# Shaping a nanobody against a DUF5615 protein

The target was a DUF5615 domain-containing protein from Bryobacterales, possibly just one domain of the full protein. Its binding site combined helices, strands and loops, with exposed hydrophobic side chains beside charged ones.

Target sequence: MRIRFQADADLDPDIGRGILRREPAIDWRPAKGFIADATPDPEVLRFAADNGRVLVSGDVSTIPRHFAAFIATRTSPGVILIPSRATVGYVIEKLLLTWLSWIAEDIENQIWWLPG

Starting nanobody (VHH, 126 residues): EVQLVESGGGLVQPGGSLRLSCAASGRTISTYDMAWFRQAPGQEREFVAGIDPKGRLLLYADSVRGRFTNSRDNSKNTLYLQMNSLRAEDTAVYYCAAARADDDYFGFYEDDFDYWGQGTLVTVSS

In silico complex, binder last:
């Protein structure tokens, strides 16, 4: 099954716009209208999991620990973490390659650190 | 103090496999976040894989996911990195690192880790 994405509230919206411009077939859900600012990490993880979406987040500080607690009791579609120093263009390219190269089963219950 | 000693490095052909071990002493690592980093010649040290105390948090750098598997055996006080489908660009010194897991943070940068091994060399060459 192809990966379906959920942007976290603090992710630069130019990332999602750039991805969809390059590949309209990607199922990308923006945060606006779905995840409010300041939503606690456990609720964000639950929302993404309830919708079968991989969370894309720049919150490298707290997501990993909350994720570990989350997957102790239920399956997560996974998380992709974006470091603050990565450029929008680099992130778009890496997410496009990820969507083309991998399926939803590959990232289930994992966090992928995007730099590389 | 935690002392970390990596082993299992060596020379391997592209497409081959190696299993790295990191033996810990001084304290049990059962309450520590553990990670592998690597440094190729002329490059900065980069994050490879991370694992939380219970082995549930599976963190991988983009360049190694699908090929490397991080695991731990707390009863042996040891961290492992299974490396499959090795490529020339995986040539590096591989370091084991540890940090206490008593805050709401897992590290991805050198400065996030308190204890380091001396490294083990992996060379992927035809």
């Amino acid at each position: 099954m192809r990966i379906r994405f959920q942007a976290d509230a603090d992710l630069d919206p130019d990332i999602g716009r750039g991805i969809l411009r390059r590949e309209p077939a990607i199922d990308w859900r923006p945060a606006k209208g779905f995840i409010a600012d300041a939503t606690p990490d456990p609720e964000v993880l639950r929302f993404a999991a309830d919708n079968g979406r991989v969370l894309v987040s720049g919150d490298v500080s707290t997501i990993p620990r909350h994720f570990a607690a989350f997957i102790a009791t239920r399956t997560s579609p996974g998380v992709i973490l974006i470091p603050s120093r990565a450029t929008v263009g680099y992130v778009i390219e890496k997410l496009l390659l990820t969507w083309l190269s991998w399926i939803a089963e590959d990232i289930e219950n994992q966090i992928w650190w995007l730099p590389g | 103090e935690v002392q970390l000693v990596e082993s299992g490095g060596g020379l391997v052909q592209p497409g081959g496999s190696l299993r790295l071990s990191c033996a810990a002493s001084g304290r049990t690592i059962s309450t520590y976040d553990m990670a592998w980093f690597r440094q190729a010649p002329g490059q900065e040290r980069e994050f490879v894989a991370g694992i939380d105390p219970k082995g549930r948090l599976l963190l991988y750098a983009d360049s190694v996911r699908g090929r490397f598997t991080n695991s731990r055996d707390n009863s042996k006080n040891t961290l492992y990195l299974q490396m499959n489908s090795l490529r020339a660009e995986d040539t590096a010194v591989y370091y084991c690192a540890a940090a206490r897991a008593d805050d709401d943070y897992f590290g991805f940068y050198e400065d996030d880790f308190d204890y380091w091994g001396q490294g083990t060399l992996v060379t992927v060459s035809s």

All structures and binding outcomes here were predicted by computer, not measured. Residues are numbered sequentially along each chain, without an antibody numbering scheme.

At the start, the binder's CDR2 and adjoining framework made backbone hydrogen bonds with the target strand running from Ile111 to Trp113, while CDR3 lay against the target's Val60 to Arg65 stretch. Each round was compared with the parent sequence, the best design up to that point.

## The target strand and nearby hydrophobic surface

Round 1 combined L57R in CDR2 with D104N and Y109R in CDR3, and computed binding went down sharply. Binder Leu57 had rested on target Pro64, Phe67 and Ile111, and binder Tyr109 on target Trp113, whereas binder Asp104 only grazed the surface. The variant had no reliable pose. Placing charges against hydrophobic groups was a plausible cause, though no swap was isolated.

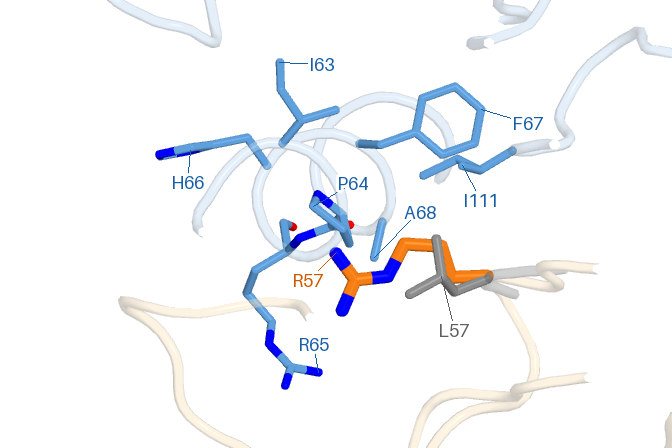
L57R, overlaid on the parent's pose near target Pro64, Phe67 and Ile111, with the old side chain gray, the new one orange and target residues blue. Each close-up shows one of several predicted models, with close polar atoms joined by dashes; the discussion ignores those that don't recur across predictions.

In round 2, L58I and Y109H weakened the modelled interaction. Binder Leu58 had packed against target Gln110 and paired its backbone with target Ile111. Isoleucine branches closer to the backbone, and histidine offers target Trp113 a smaller, more polar ring than tyrosine. Either might have mattered, but the complex was too uncertain to tell.

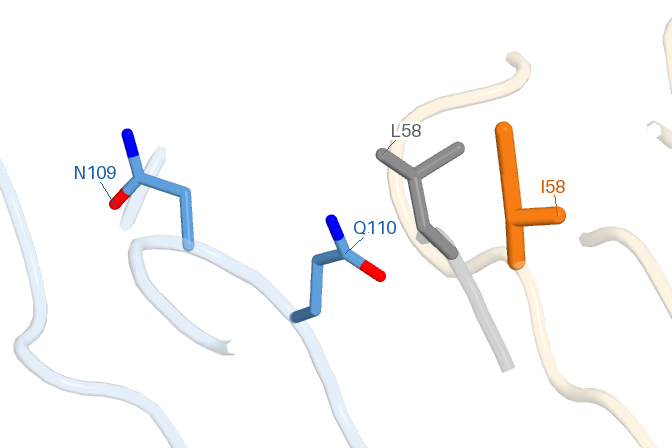
L58I beside target Asn109 and Gln110.

Round 3 paired D103S with F108A, both in CDR3, and was predicted to be strongly deleterious. Binder Asp103 had made a backbone hydrogen bond to target Arg65, and binder Phe108 had covered target Val60, Pro64, Leu81 and Trp113. No dependable pose emerged, but alanine probably left much of that hydrophobic patch uncovered.

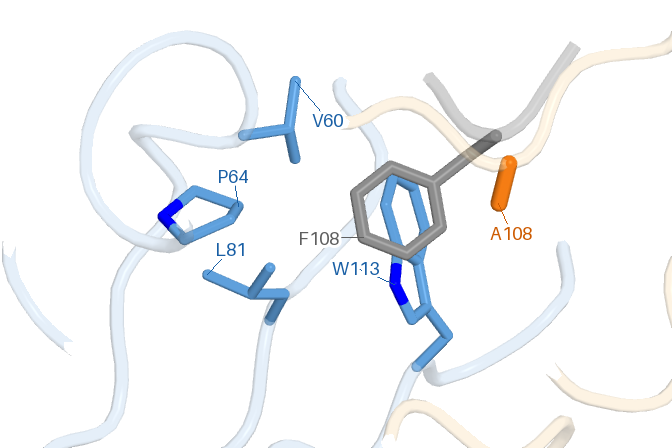
F108A with target Val60, Pro64, Leu81 and Trp113.

With L57V, L59R and Y105W in round 4, computed binding fell steeply. Both CDR2 leucines had touched target Ile111, and binder Tyr105 had lain against target Ser61. The swaps shortened one hydrophobic side chain, charged another and enlarged a ring. The model could not place the variant with confidence, and their effects could not be separated.

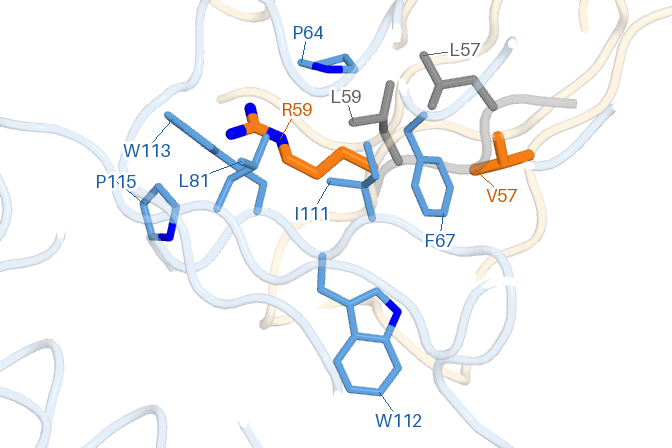
L57V and L59R, overlaid on the parent's pose near target Pro64, Phe67, Ile111 and Trp113.

Round 5 tested L59W alone, and the modelled interaction got weaker. Binder Leu59 had packed on target Ile111, and with tryptophan the pose became uncertain. Hydrophobicity alone was apparently insufficient: both this swap and the earlier arginine suggested a preference for a compact aliphatic side chain.

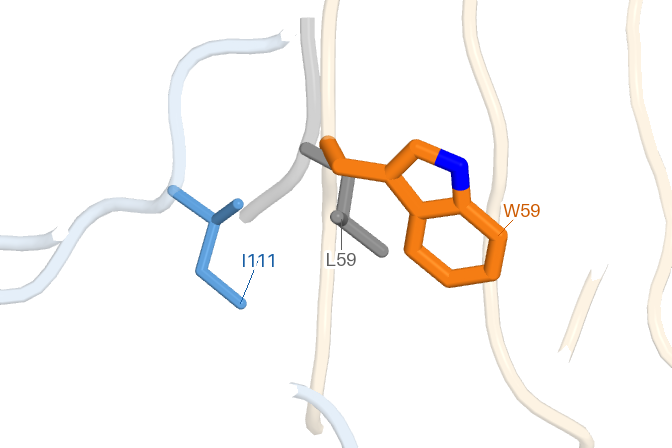
L59W next to target Ile111.

## Around target Ser61 and Arg65

Round 6 brought together D33Q in CDR1 with A101I and F108H in CDR3, and predicted binding dropped a long way. Binder Asp33 had formed a salt bridge with target Arg65, which binder Ala101 scarcely reached. Neutral glutamine could not preserve that charge pair, and histidine put polar atoms where the phenylalanine had met hydrophobic ones. Without a trustworthy pose, both explanations remained inferences.

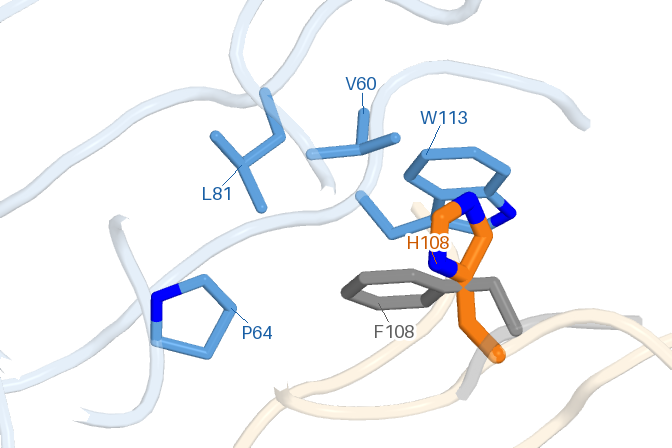
F108H, overlaid on the parent's pose among target Val60, Pro64, Leu81 and Trp113.

In round 7, Y105T in CDR3 made the modelled interaction much stronger. Like the tyrosine, binder Thr105 packed on target Ser61 and made a backbone hydrogen bond to target Arg65. Its neighbour Phe106 gained a backbone-to-backbone hydrogen bond with target Ser61, while binder Leu57 lost contact with target Phe67. The small, branched threonine may have let the loop settle against the target's backbone. This variant became the parent sequence.

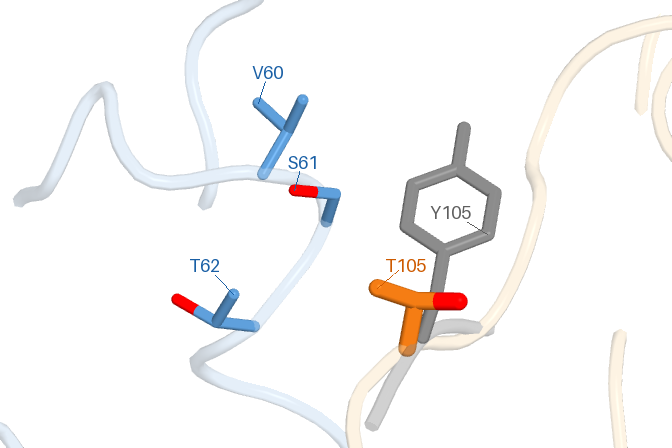
Y105T alongside target Val60, Ser61 and Thr62.

Round 8 introduced R56Y, D104Q and T105S, which together were predicted to be highly deleterious. Binder Arg56 in CDR2 had lain across the helical residues Ile71 and Ala72 of the target, and binder Asp104 had made only glancing contact. Tyrosine replaced a flexible chain with a rigid ring, and serine removed threonine's methyl group. No convincing pose remained to show which mattered.

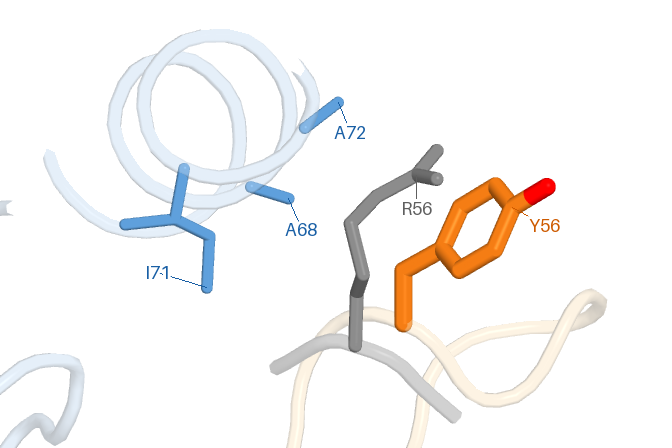
R56Y near target Ala68, Ile71 and Ala72.

The single CDR2 swap D52E in round 9 sent computed binding down. Both acids at this binder position barely reached target Arg65 and Ala68, so the longer glutamate bought no salt bridge. Binder Leu57 regained its contact with target Phe67, and the contacts did not explain the loss.

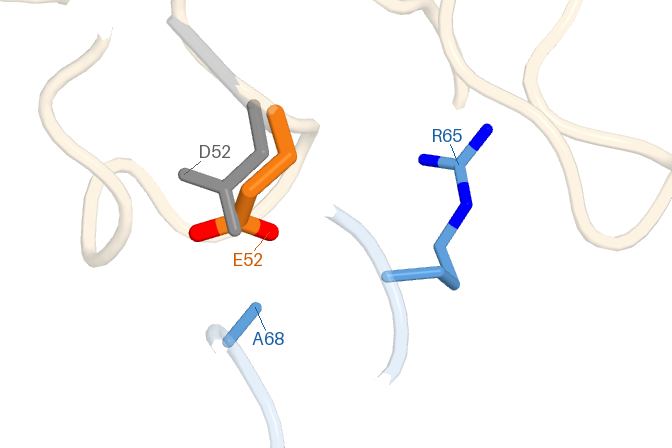
D52E beside target Arg65 and Ala68.

## CDR3 and the rim of the site

Round 10 combined R100E, D104T and F108L, all in CDR3, and computed binding went up markedly. Binder position 100 had no steady target contact before or after, and position 104 still only brushed target Ser61, Thr62 and Arg65. Binder Leu108 kept the packing on target Val60 and Trp113 but gave up Pro64 and Leu81. An aromatic ring was therefore dispensable here, although the contacts did not account for the gain or single out a swap. All three passed into the parent sequence.

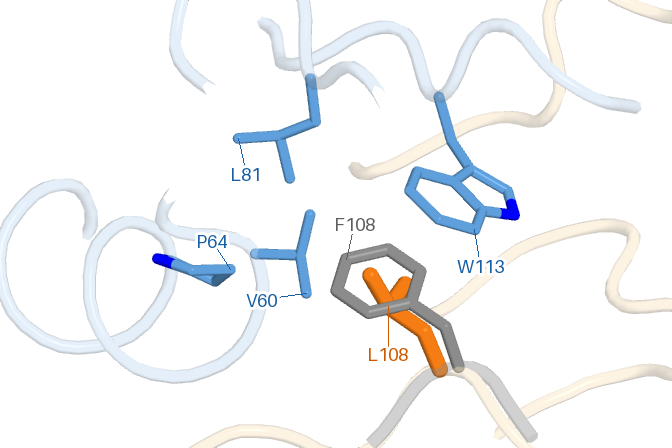
F108L with target Val60, Pro64, Leu81 and Trp113.

The modelled interaction became far weaker in round 11, with R56K, L108P and Y109F. Binder Arg56 had touched target Ala72, while binder Leu108 and Tyr109 had shared target Trp113. Lysine kept the charge and phenylalanine kept the ring, but proline restricts the backbone and may have distorted CDR3. The pose was unreliable, so the milder swaps could not be cleared either.

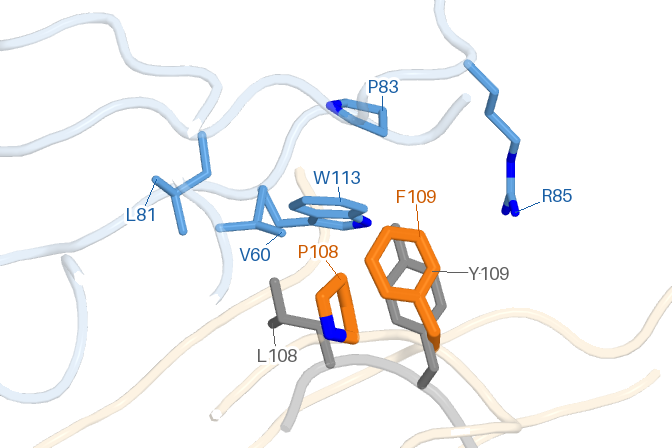
L108P and Y109F near target Val60, Leu81, Pro83 and Trp113.

Round 12 tried D52Y, which proved strongly deleterious in the prediction. Where binder Asp52 had hardly touched the target, tyrosine packed on target Pro64, Arg65 and Ala68, and binder Leu57 again reached target Phe67. More contact thus did not mean a better design. Since glutamate had also lost ground, the short aspartate may have suited the local space or loop shape.

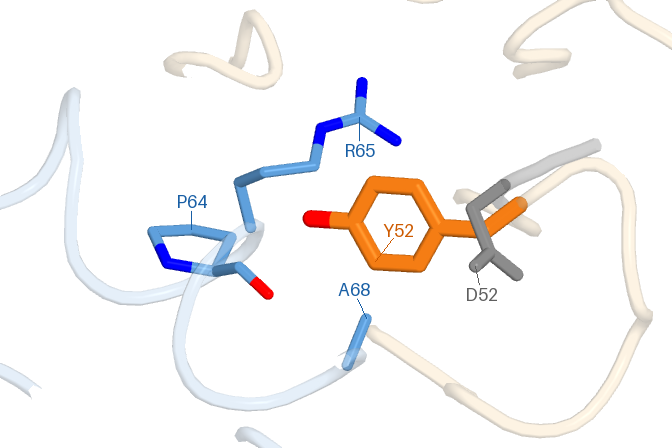
D52Y against target Pro64, Arg65 and Ala68.

In round 13, the CDR3 swaps D111G and F113W strengthened the modelled interaction. Neither binder position made steady contact with the target, before or after. Any benefit was presumably indirect, perhaps through the loop's conformation, and could not be assigned to either swap. Both were carried into the parent sequence.

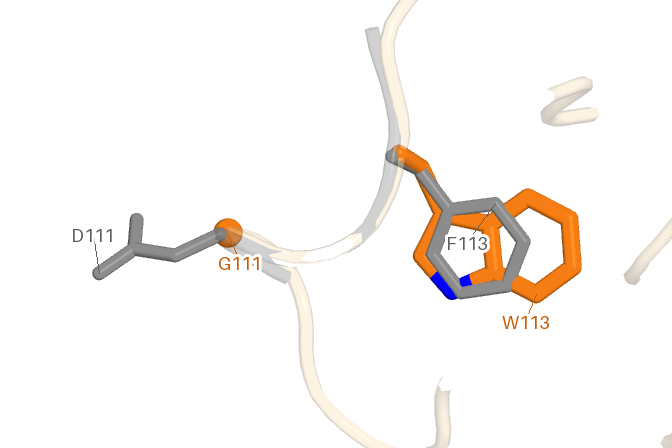
D111G and F113W in the binder, with no target residue close enough to be drawn.

Round 14 made the swaps D103N and F106N, and computed binding declined heavily. Binder Asp103 by then only skimmed target Arg65, but binder Phe106 packed on target Pro64 and hydrogen-bonded through its backbone to Ser61. The variant yielded no credible pose. Losing the ring against the proline was a likely cost, though removing a negative charge near the arginine might have contributed.

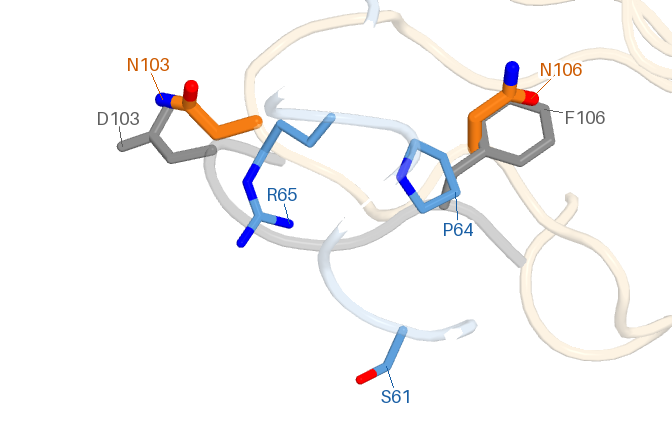
D103N and F106N near target Ser61, Pro64 and Arg65.

For D33Y, T105S and Y109D in round 15, the modelled interaction was much weaker. The swaps removed the binder's acidic partner for target Arg65, trimmed the side chain against target Ser61 and replaced the ring on target Trp113 with a charge. Each was a plausible liability, and the binder's placement was too doubtful to distinguish them.

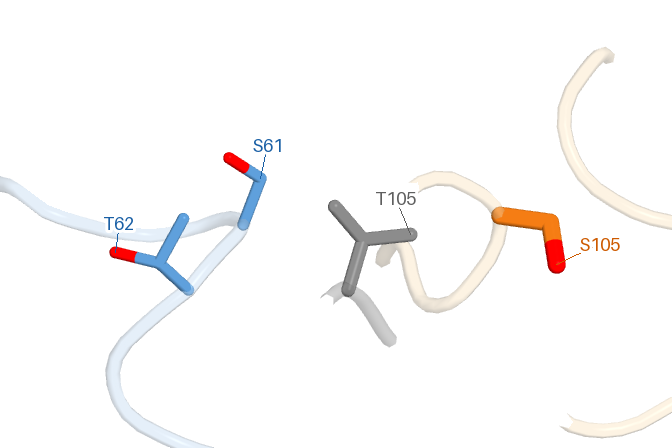
T105S, overlaid on the parent's pose beside target Ser61 and Thr62.

## The whole interface

The best design was the one from round 13, carrying R100E, D104T, Y105T, F108L, D111G and F113W. Its interface was confidently modelled, and its predicted binding was far stronger than the starting nanobody's.

Final sequence: EVQLVESGGGLVQPGGSLRLSCAASGRTISTYDMAWFRQAPGQEREFVAGIDPKGRLLLYADSVRGRFTNSRDNSKNTLYLQMNSLRAEDTAVYYCAAAEADDTTFGLYEGDWDYWGQGTLVTVSS

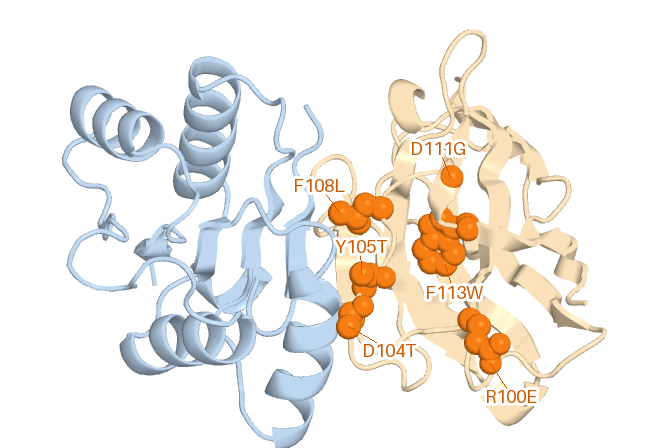
The final complex, with the target pale blue, the binder pale orange and side chains that differ from the start shown as orange spheres.

The predictions favored a binder that paired its backbone with the target strand, through Leu58, Tyr60 and Asp62, and covered the nearby hydrophobic surface. Binder Leu57 and Leu59 lay on target Pro64 and Ile111, Phe106 on target Pro64, and Phe47, Leu108 and Tyr109 on target Trp113. Binder Asp33 and Asp62 supplied acidic partners for target Arg65 and Lys94, respectively, although position 62 was never varied.

Single swaps gave the clearest guidance: threonine over tyrosine at binder position 105, leucine over tryptophan at 59, and aspartate over glutamate or tyrosine at 52. More tentatively, the combined swaps argued against losing the acid at binder position 33, placing charged or polar side chains at 57, 59, 106, 108 or 109, and using alanine or proline at 108.